# A nanobody against a lamin tail domain-containing protein

An aspartate in a loop, with other acidic residues on the strands nearby, was the most distinctive feature of this site on a lamin tail domain-containing protein from Halobacteriales. The binder was a nanobody. All structures and effects on binding came from computational prediction, and none was measured.

Target: MTNDQERVHPTTLVLDEIHENPADRDAHHLNEEFVAFENDGPLPLAIGGWTVADESGAEYRFPKGTSLEAGERLVLRSGSGTDTDSTLYWSASEPVWANPGDTVVVRDAEGRVRIRESYNE

Starting nanobody: QVQLQESGGGLVQSGGSLRLSCAASRNISDFSMLGWYRQAPGNQRELVASINSYGFIKYVDSVKGRFTISRDIAENTVYLQMNSLNPEDTAVYYCKGRIIYIDSTHRYWGKGTQVTVSS

Numbering runs sequentially along each chain and follows no antibody scheme. That aspartate, the target's Asp40, initially met the binder's Ser32 in CDR1, Tyr54 in CDR2, and Arg98 and Ile100 in CDR3. The binder's Lys96 and Arg107 formed salt bridges with the target's Asp16 and Glu117, respectively. Each candidate was made from, and compared with, the best design so far, which I call the template.

## 1. Position 32

The candidate with isoleucine in place of Ser32 behaved as a severely compromised binder in the prediction. This CDR1 serine had hydrogen-bonded to the target's Asp40, and without it no reliable pose emerged. A branched hydrocarbon cannot donate that bond and may also have crowded the carboxylate.

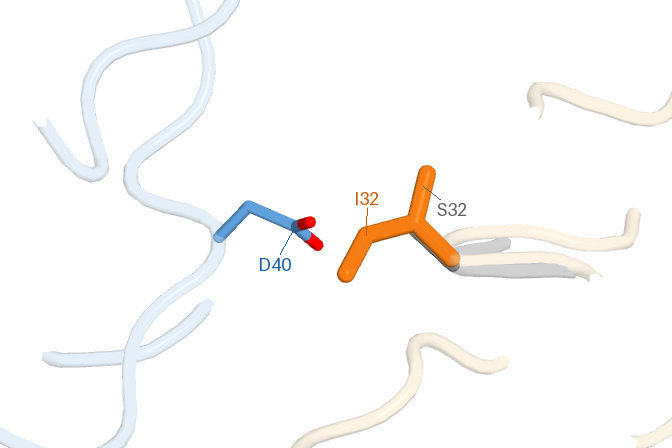
Isoleucine in place of Ser32, laid onto the template's pose near Asp40, with the old side chain gray, the new one orange and target residues blue. In every panel, a dashed line is a polar contact in that particular model; the discussion ignores those that don't recur across predictions.

## 2. Position 100

Per the model, arginine in place of Ile100 probably enhanced recognition of the target. The CDR3 isoleucine had rested against the target's Val14 and Asp40. Arginine still lay against Val14, but added a salt bridge to Asp40 and a hydrogen bond to the Thr11 backbone. Its long stem and charged tip seemed to suit this mixed surface, and the candidate became the template.

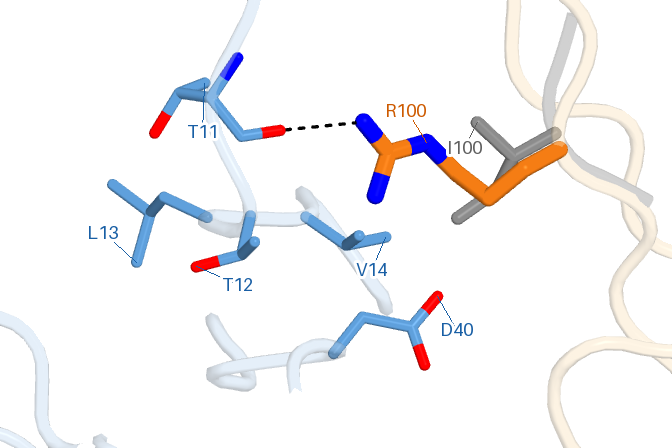
Arginine in place of Ile100, with the target's Thr11, Val14 and Asp40.

## 3. Position 58

Within CDR2, arginine in place of Lys58 left predicted affinity about the same. Lysine had only grazed the target's Glu72 and Arg73, whereas arginine leaned on Arg73. That contact between like charges apparently added little, and the template kept its lysine.

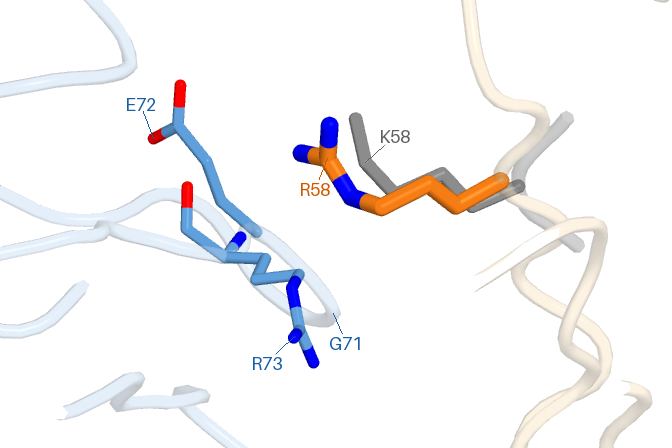
Arginine in place of Lys58, with the target's Gly71, Glu72 and Arg73.

## 4. Positions 56, 58 and 103

The candidate with isoleucine in place of Phe56, arginine in place of Lys58 and glycine in place of Asp103 behaved as an improved binder in the model. In CDR2, Ile56 inherited the contact with the target's Ala70, while Arg58 now lay along Gly71 and Glu72 and hydrogen-bonded to the Gly71 backbone.

In CDR3, Asp103 had lacked a steady partner, but glycine made a main-chain hydrogen bond with the backbone of the target's Arg116. Neighboring Ile102 and Ser104 gained contacts with the target's Val8 and Glu117, although a few contacts elsewhere were lost. Shedding a negative charge near an acidic site may have helped, but no single mutation could be credited. All three entered the template.

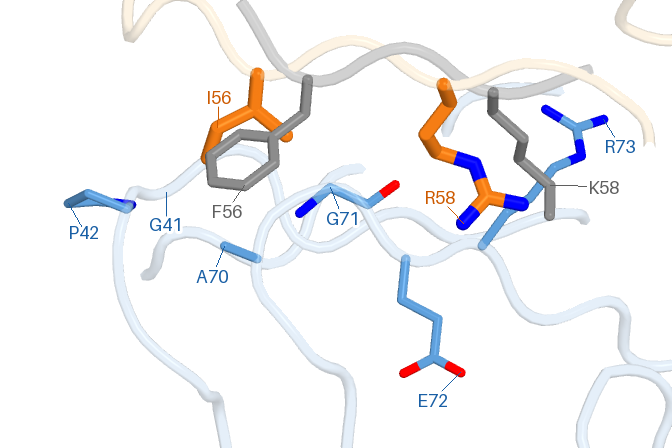
Isoleucine in place of Phe56 and arginine in place of Lys58, with the target's Ala70 through Arg73.

## 5. Positions 102 and 105

Leucine in place of Ile102, with serine in place of Thr105, was predicted to enhance recognition. Both sat in CDR3. Leucine kept the contact with the target's Val8 and also reached Pro10. Serine preserved the backbone hydrogen bond to Glu117 and added a bond to the Leu15 backbone. Each mutation removed a branch next to the main chain, perhaps letting the loop settle closer, and the pair was carried forward.

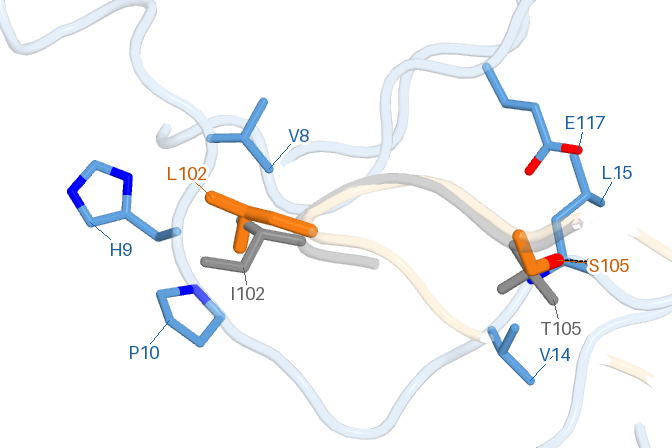
Leucine in place of Ile102 and serine in place of Thr105, with the target's Val8, Pro10, Leu15 and Glu117.

## 6. Positions 54 and 100

Aspartate in place of Tyr54 and glutamate in place of Arg100 sharply decreased predicted affinity. The tyrosine had covered the target's Asp40, Gly41 and Pro42, and the arginine had paired with Asp40. The model could no longer place the binder convincingly, plausibly because the new carboxylates repelled that aspartate.

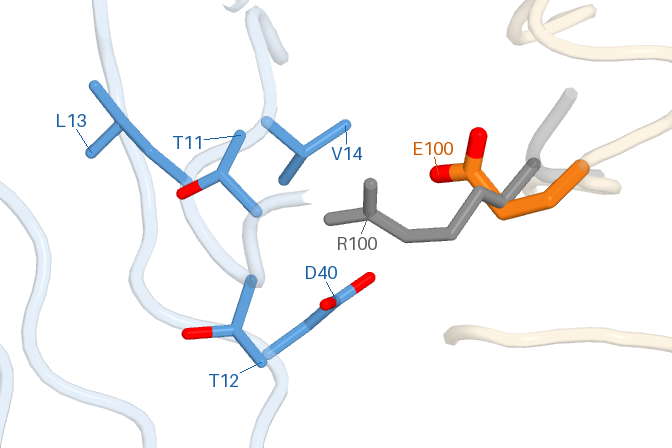
Glutamate in place of Arg100, laid onto the template's pose near the target's Thr11, Val14 and Asp40.

## 7. Position 100

The candidate with isoleucine in place of Arg100, a return to the original residue, was modelled as a much poorer binder. Isoleucine touched the target's Val14 but gave up the bonds to Asp40 and Thr11. The binder's Leu102 and Gly103 also lost their hold on the target, suggesting that position 100 influenced how the rest of CDR3 sat.

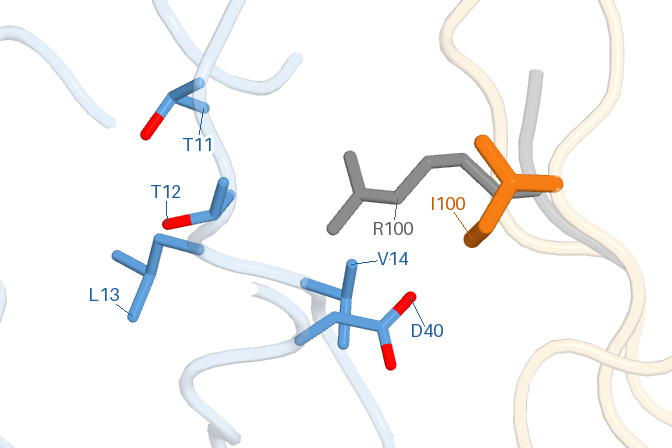
Isoleucine in place of Arg100, with the target's Thr11, Val14 and Asp40.

## 8. Positions 54 and 104

Per the model, lysine in place of Tyr54 and asparagine in place of Ser104 probably impaired recognition severely. Lysine merely brushed the target's Asp40, where the ring had covered the loop. Asparagine skimmed Arg116 and Glu117, loosening serine's contact with the latter, and the binder's Ser32 lost its bond to Asp40. Simply adding positive charge near an acid did not appear sufficient.

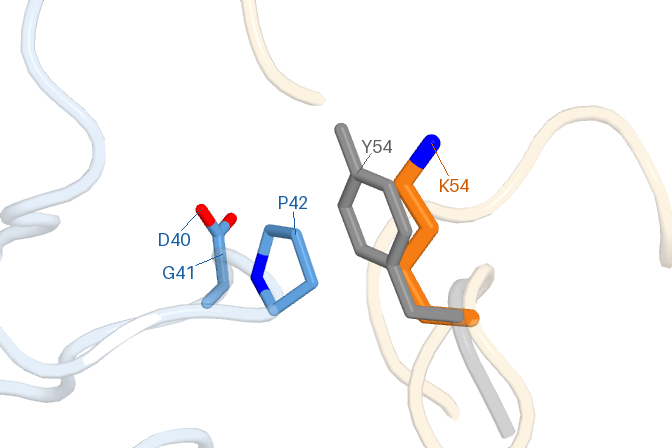
Lysine in place of Tyr54, with the target's Asp40, Gly41 and Pro42.

## 9. Positions 54 and 105

Valine in place of Tyr54 and isoleucine in place of Ser105 greatly decreased computed affinity. The pose shifted, with valine meeting the target's Ala70 instead of the Asp40 loop, and neighboring CDR2 contacts rearranged. Isoleucine rested on Val14 without serine's hydrogen bonds to Leu15 and Glu117. Either mutation could have been responsible.

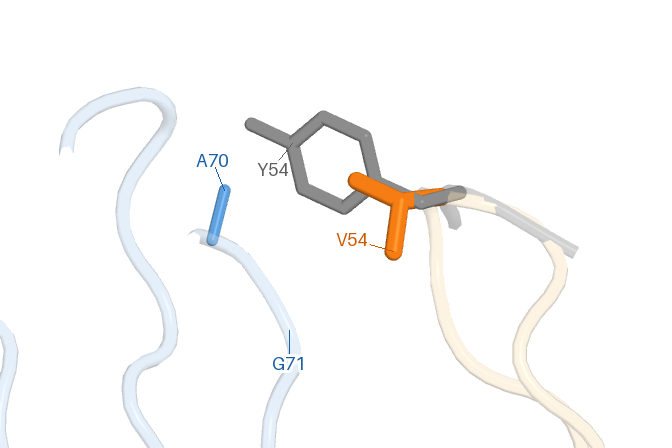
Valine in place of Tyr54, with the old binder laid onto the new pose near the target's Ala70 and Gly71.

## 10. Position 103

The candidate with alanine in place of Gly103 behaved as a compromised binder in the prediction. It kept the main-chain bond to the target's Arg116 and even gained a contact with Val8, so the contacts did not explain the decline. Possibly the loop needed a backbone conformation that glycine adopts more easily.

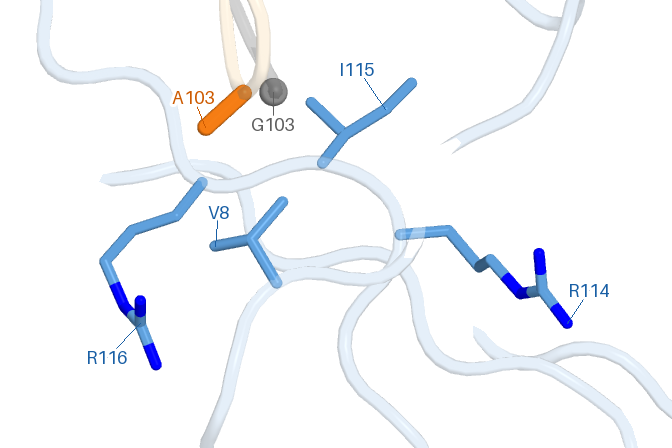
Alanine in place of Gly103, with the target's Val8 and Arg116.

## 11. Positions 100 and 103

Glutamine in place of Arg100, with alanine in place of Gly103, probably impaired recognition, according to the model. Glutamine lay against the target's Val14 without arginine's bonds to Asp40 and Thr11, while alanine again touched Val8 and bonded to Arg116. The decline was milder than with isoleucine at 100, so the missing salt bridge was unlikely to be the whole explanation there.

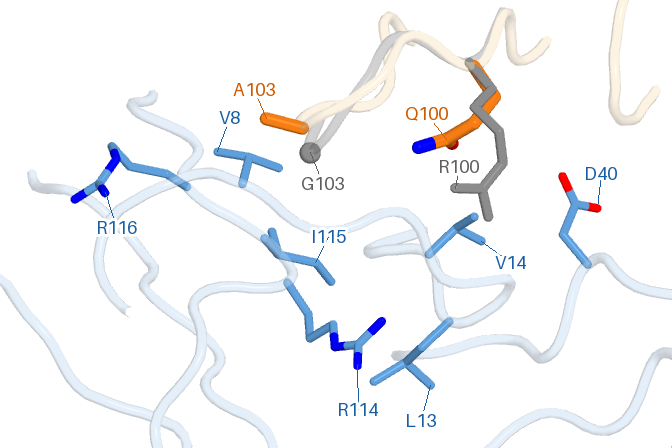
Glutamine in place of Arg100 and alanine in place of Gly103, with the target's Val8, Val14, Asp40 and Arg116.

## 12. Position 32

Tyrosine in place of Ser32 drastically lowered predicted affinity, and no dependable pose remained. Tyrosine has a hydroxyl too, but at the far end of a large ring. Together with the isoleucine result, this suggested that the space beside the target's Asp40 suited only a small side chain.

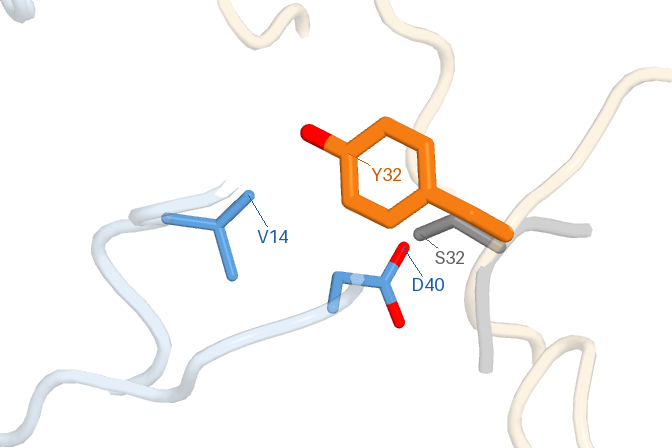
Tyrosine in place of Ser32, with the target's Val14 and Asp40.

## 13. Positions 32, 52 and 98

The candidate with lysine in place of Ser32, arginine in place of Asn52 and phenylalanine in place of Arg98 was computed to be a far weaker binder. Its placement was unresolved. Asn52 in CDR2 had been marginal to the interface, but Ser32 had bonded to the target's Asp40, and Arg98 had bridged Asp16, Glu38 and Asp40. A phenyl ring offers no charge to those acids, though the other mutations may have contributed.

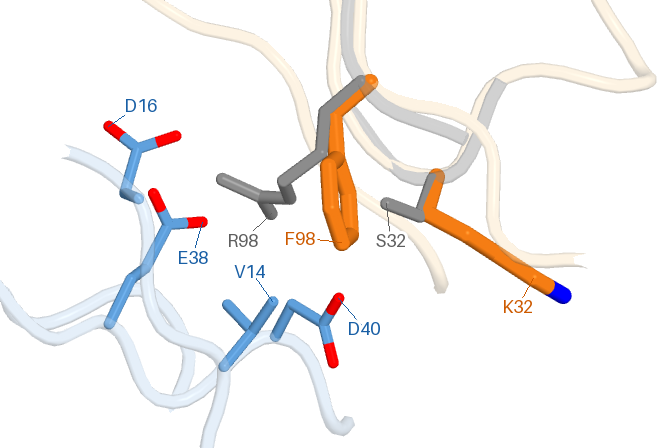
Phenylalanine in place of Arg98 and lysine in place of Ser32, laid onto the template's pose near the target's Asp16, Glu38 and Asp40.

## 14. Positions 56, 58 and 100

Per the model, arginine in place of Ile56, lysine in place of Arg58 and aspartate in place of Arg100 probably impaired recognition. The binder adopted a different pose. Position 56 left the target's Ala70 and found no steady partner, while Lys58 paired with Asp40 instead of contacting Gly71. Asp100 only grazed Arg73, perhaps having been repelled from the acidic patch.

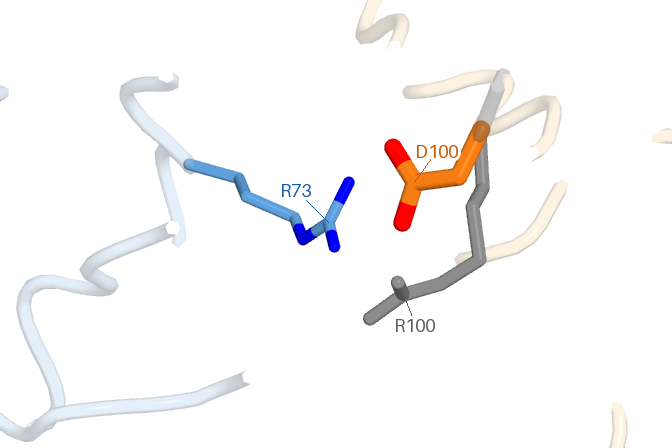
Aspartate in place of Arg100, with the old binder laid onto the new pose near the target's Arg73.

## 15. Position 103

Isoleucine in place of Gly103 decreased predicted affinity. It retained the backbone bond to the target's Arg116 and leaned on Arg114, but the binder's Leu102 slipped off Pro10. As with alanine, extra contact brought no benefit, consistent with a need for glycine's flexibility.

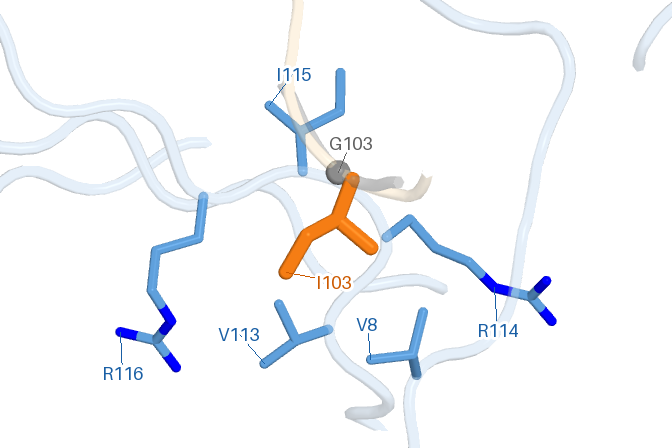
Isoleucine in place of Gly103, with the target's Val8, Arg114 and Arg116.

## 16. Positions 32, 54 and 104

The candidate with isoleucine in place of Ser32, leucine in place of Tyr54 and threonine in place of Ser104 behaved as a badly compromised binder in the model. No credible pose replaced the old contacts with the target's Asp40 loop and Glu117. Isoleucine at 32 had done this alone in the starting design, so little could be learned about the other mutations.

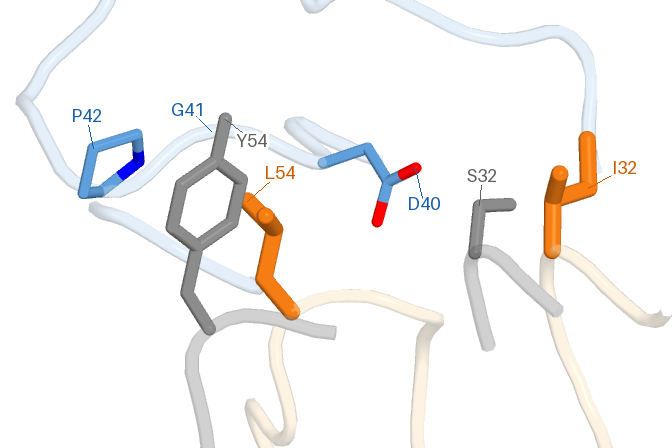
Leucine in place of Tyr54 and isoleucine in place of Ser32, with the target's Asp40, Gly41 and Pro42.

## 17. Position 98

Glutamate in place of Arg98 was predicted to impair recognition profoundly, leaving no trustworthy pose. Arginine had lain against the target's Val14 while pairing with Asp16, Glu38 and Asp40. Reversing its charge presumably turned that attraction into repulsion.

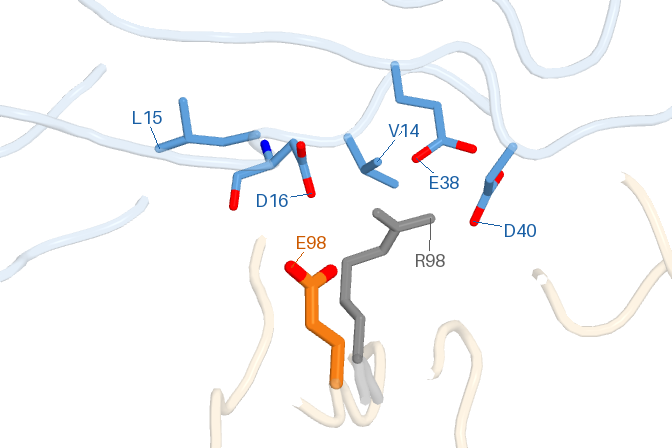
Glutamate in place of Arg98, with the target's Val14, Asp16, Glu38 and Asp40.

## What the target wants

Candidate 5 was the best overall, predicted to bind far better than the start and with a confidently modelled interface. It carried the mutations to Ile56, Arg58, Arg100, Leu102, Gly103 and Ser105.

Final nanobody: QVQLQESGGGLVQSGGSLRLSCAASRNISDFSMLGWYRQAPGNQRELVASINSYGIIRYVDSVKGRFTISRDIAENTVYLQMNSLNPEDTAVYYCKGRIRYLGSSHRYWGKGTQVTVSS

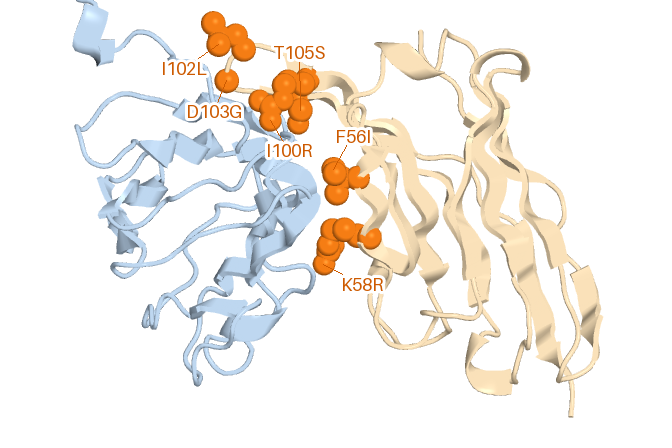
The final complex, with the target pale blue, the binder pale orange and side chains that differ from the start as orange spheres.

The predictions favored arginines at binder positions 98 and 100, facing the acidic patch around the target's Asp40, with a small serine at 32 hydrogen-bonding to that aspartate. The binder's Lys96 and Arg107 supplied salt bridges to Asp16 and Glu117, though neither was varied. Tyrosine at 54 appeared to suit the Asp40 loop, but it was only ever replaced alongside other mutations.

Farther along CDR3, the model preferred glycine at 103 against the target's Arg116 backbone, and leucine at 102 over Val8 and Pro10 together with serine at 105 beside Leu15 and Glu117. Ile56 and Arg58 fitted the target's Ala70 and Gly71, without evidence of a benefit from either alone. The predictions argued against bulk at 32, larger residues at 103, isoleucine at 100, and negative charge facing the target's acids.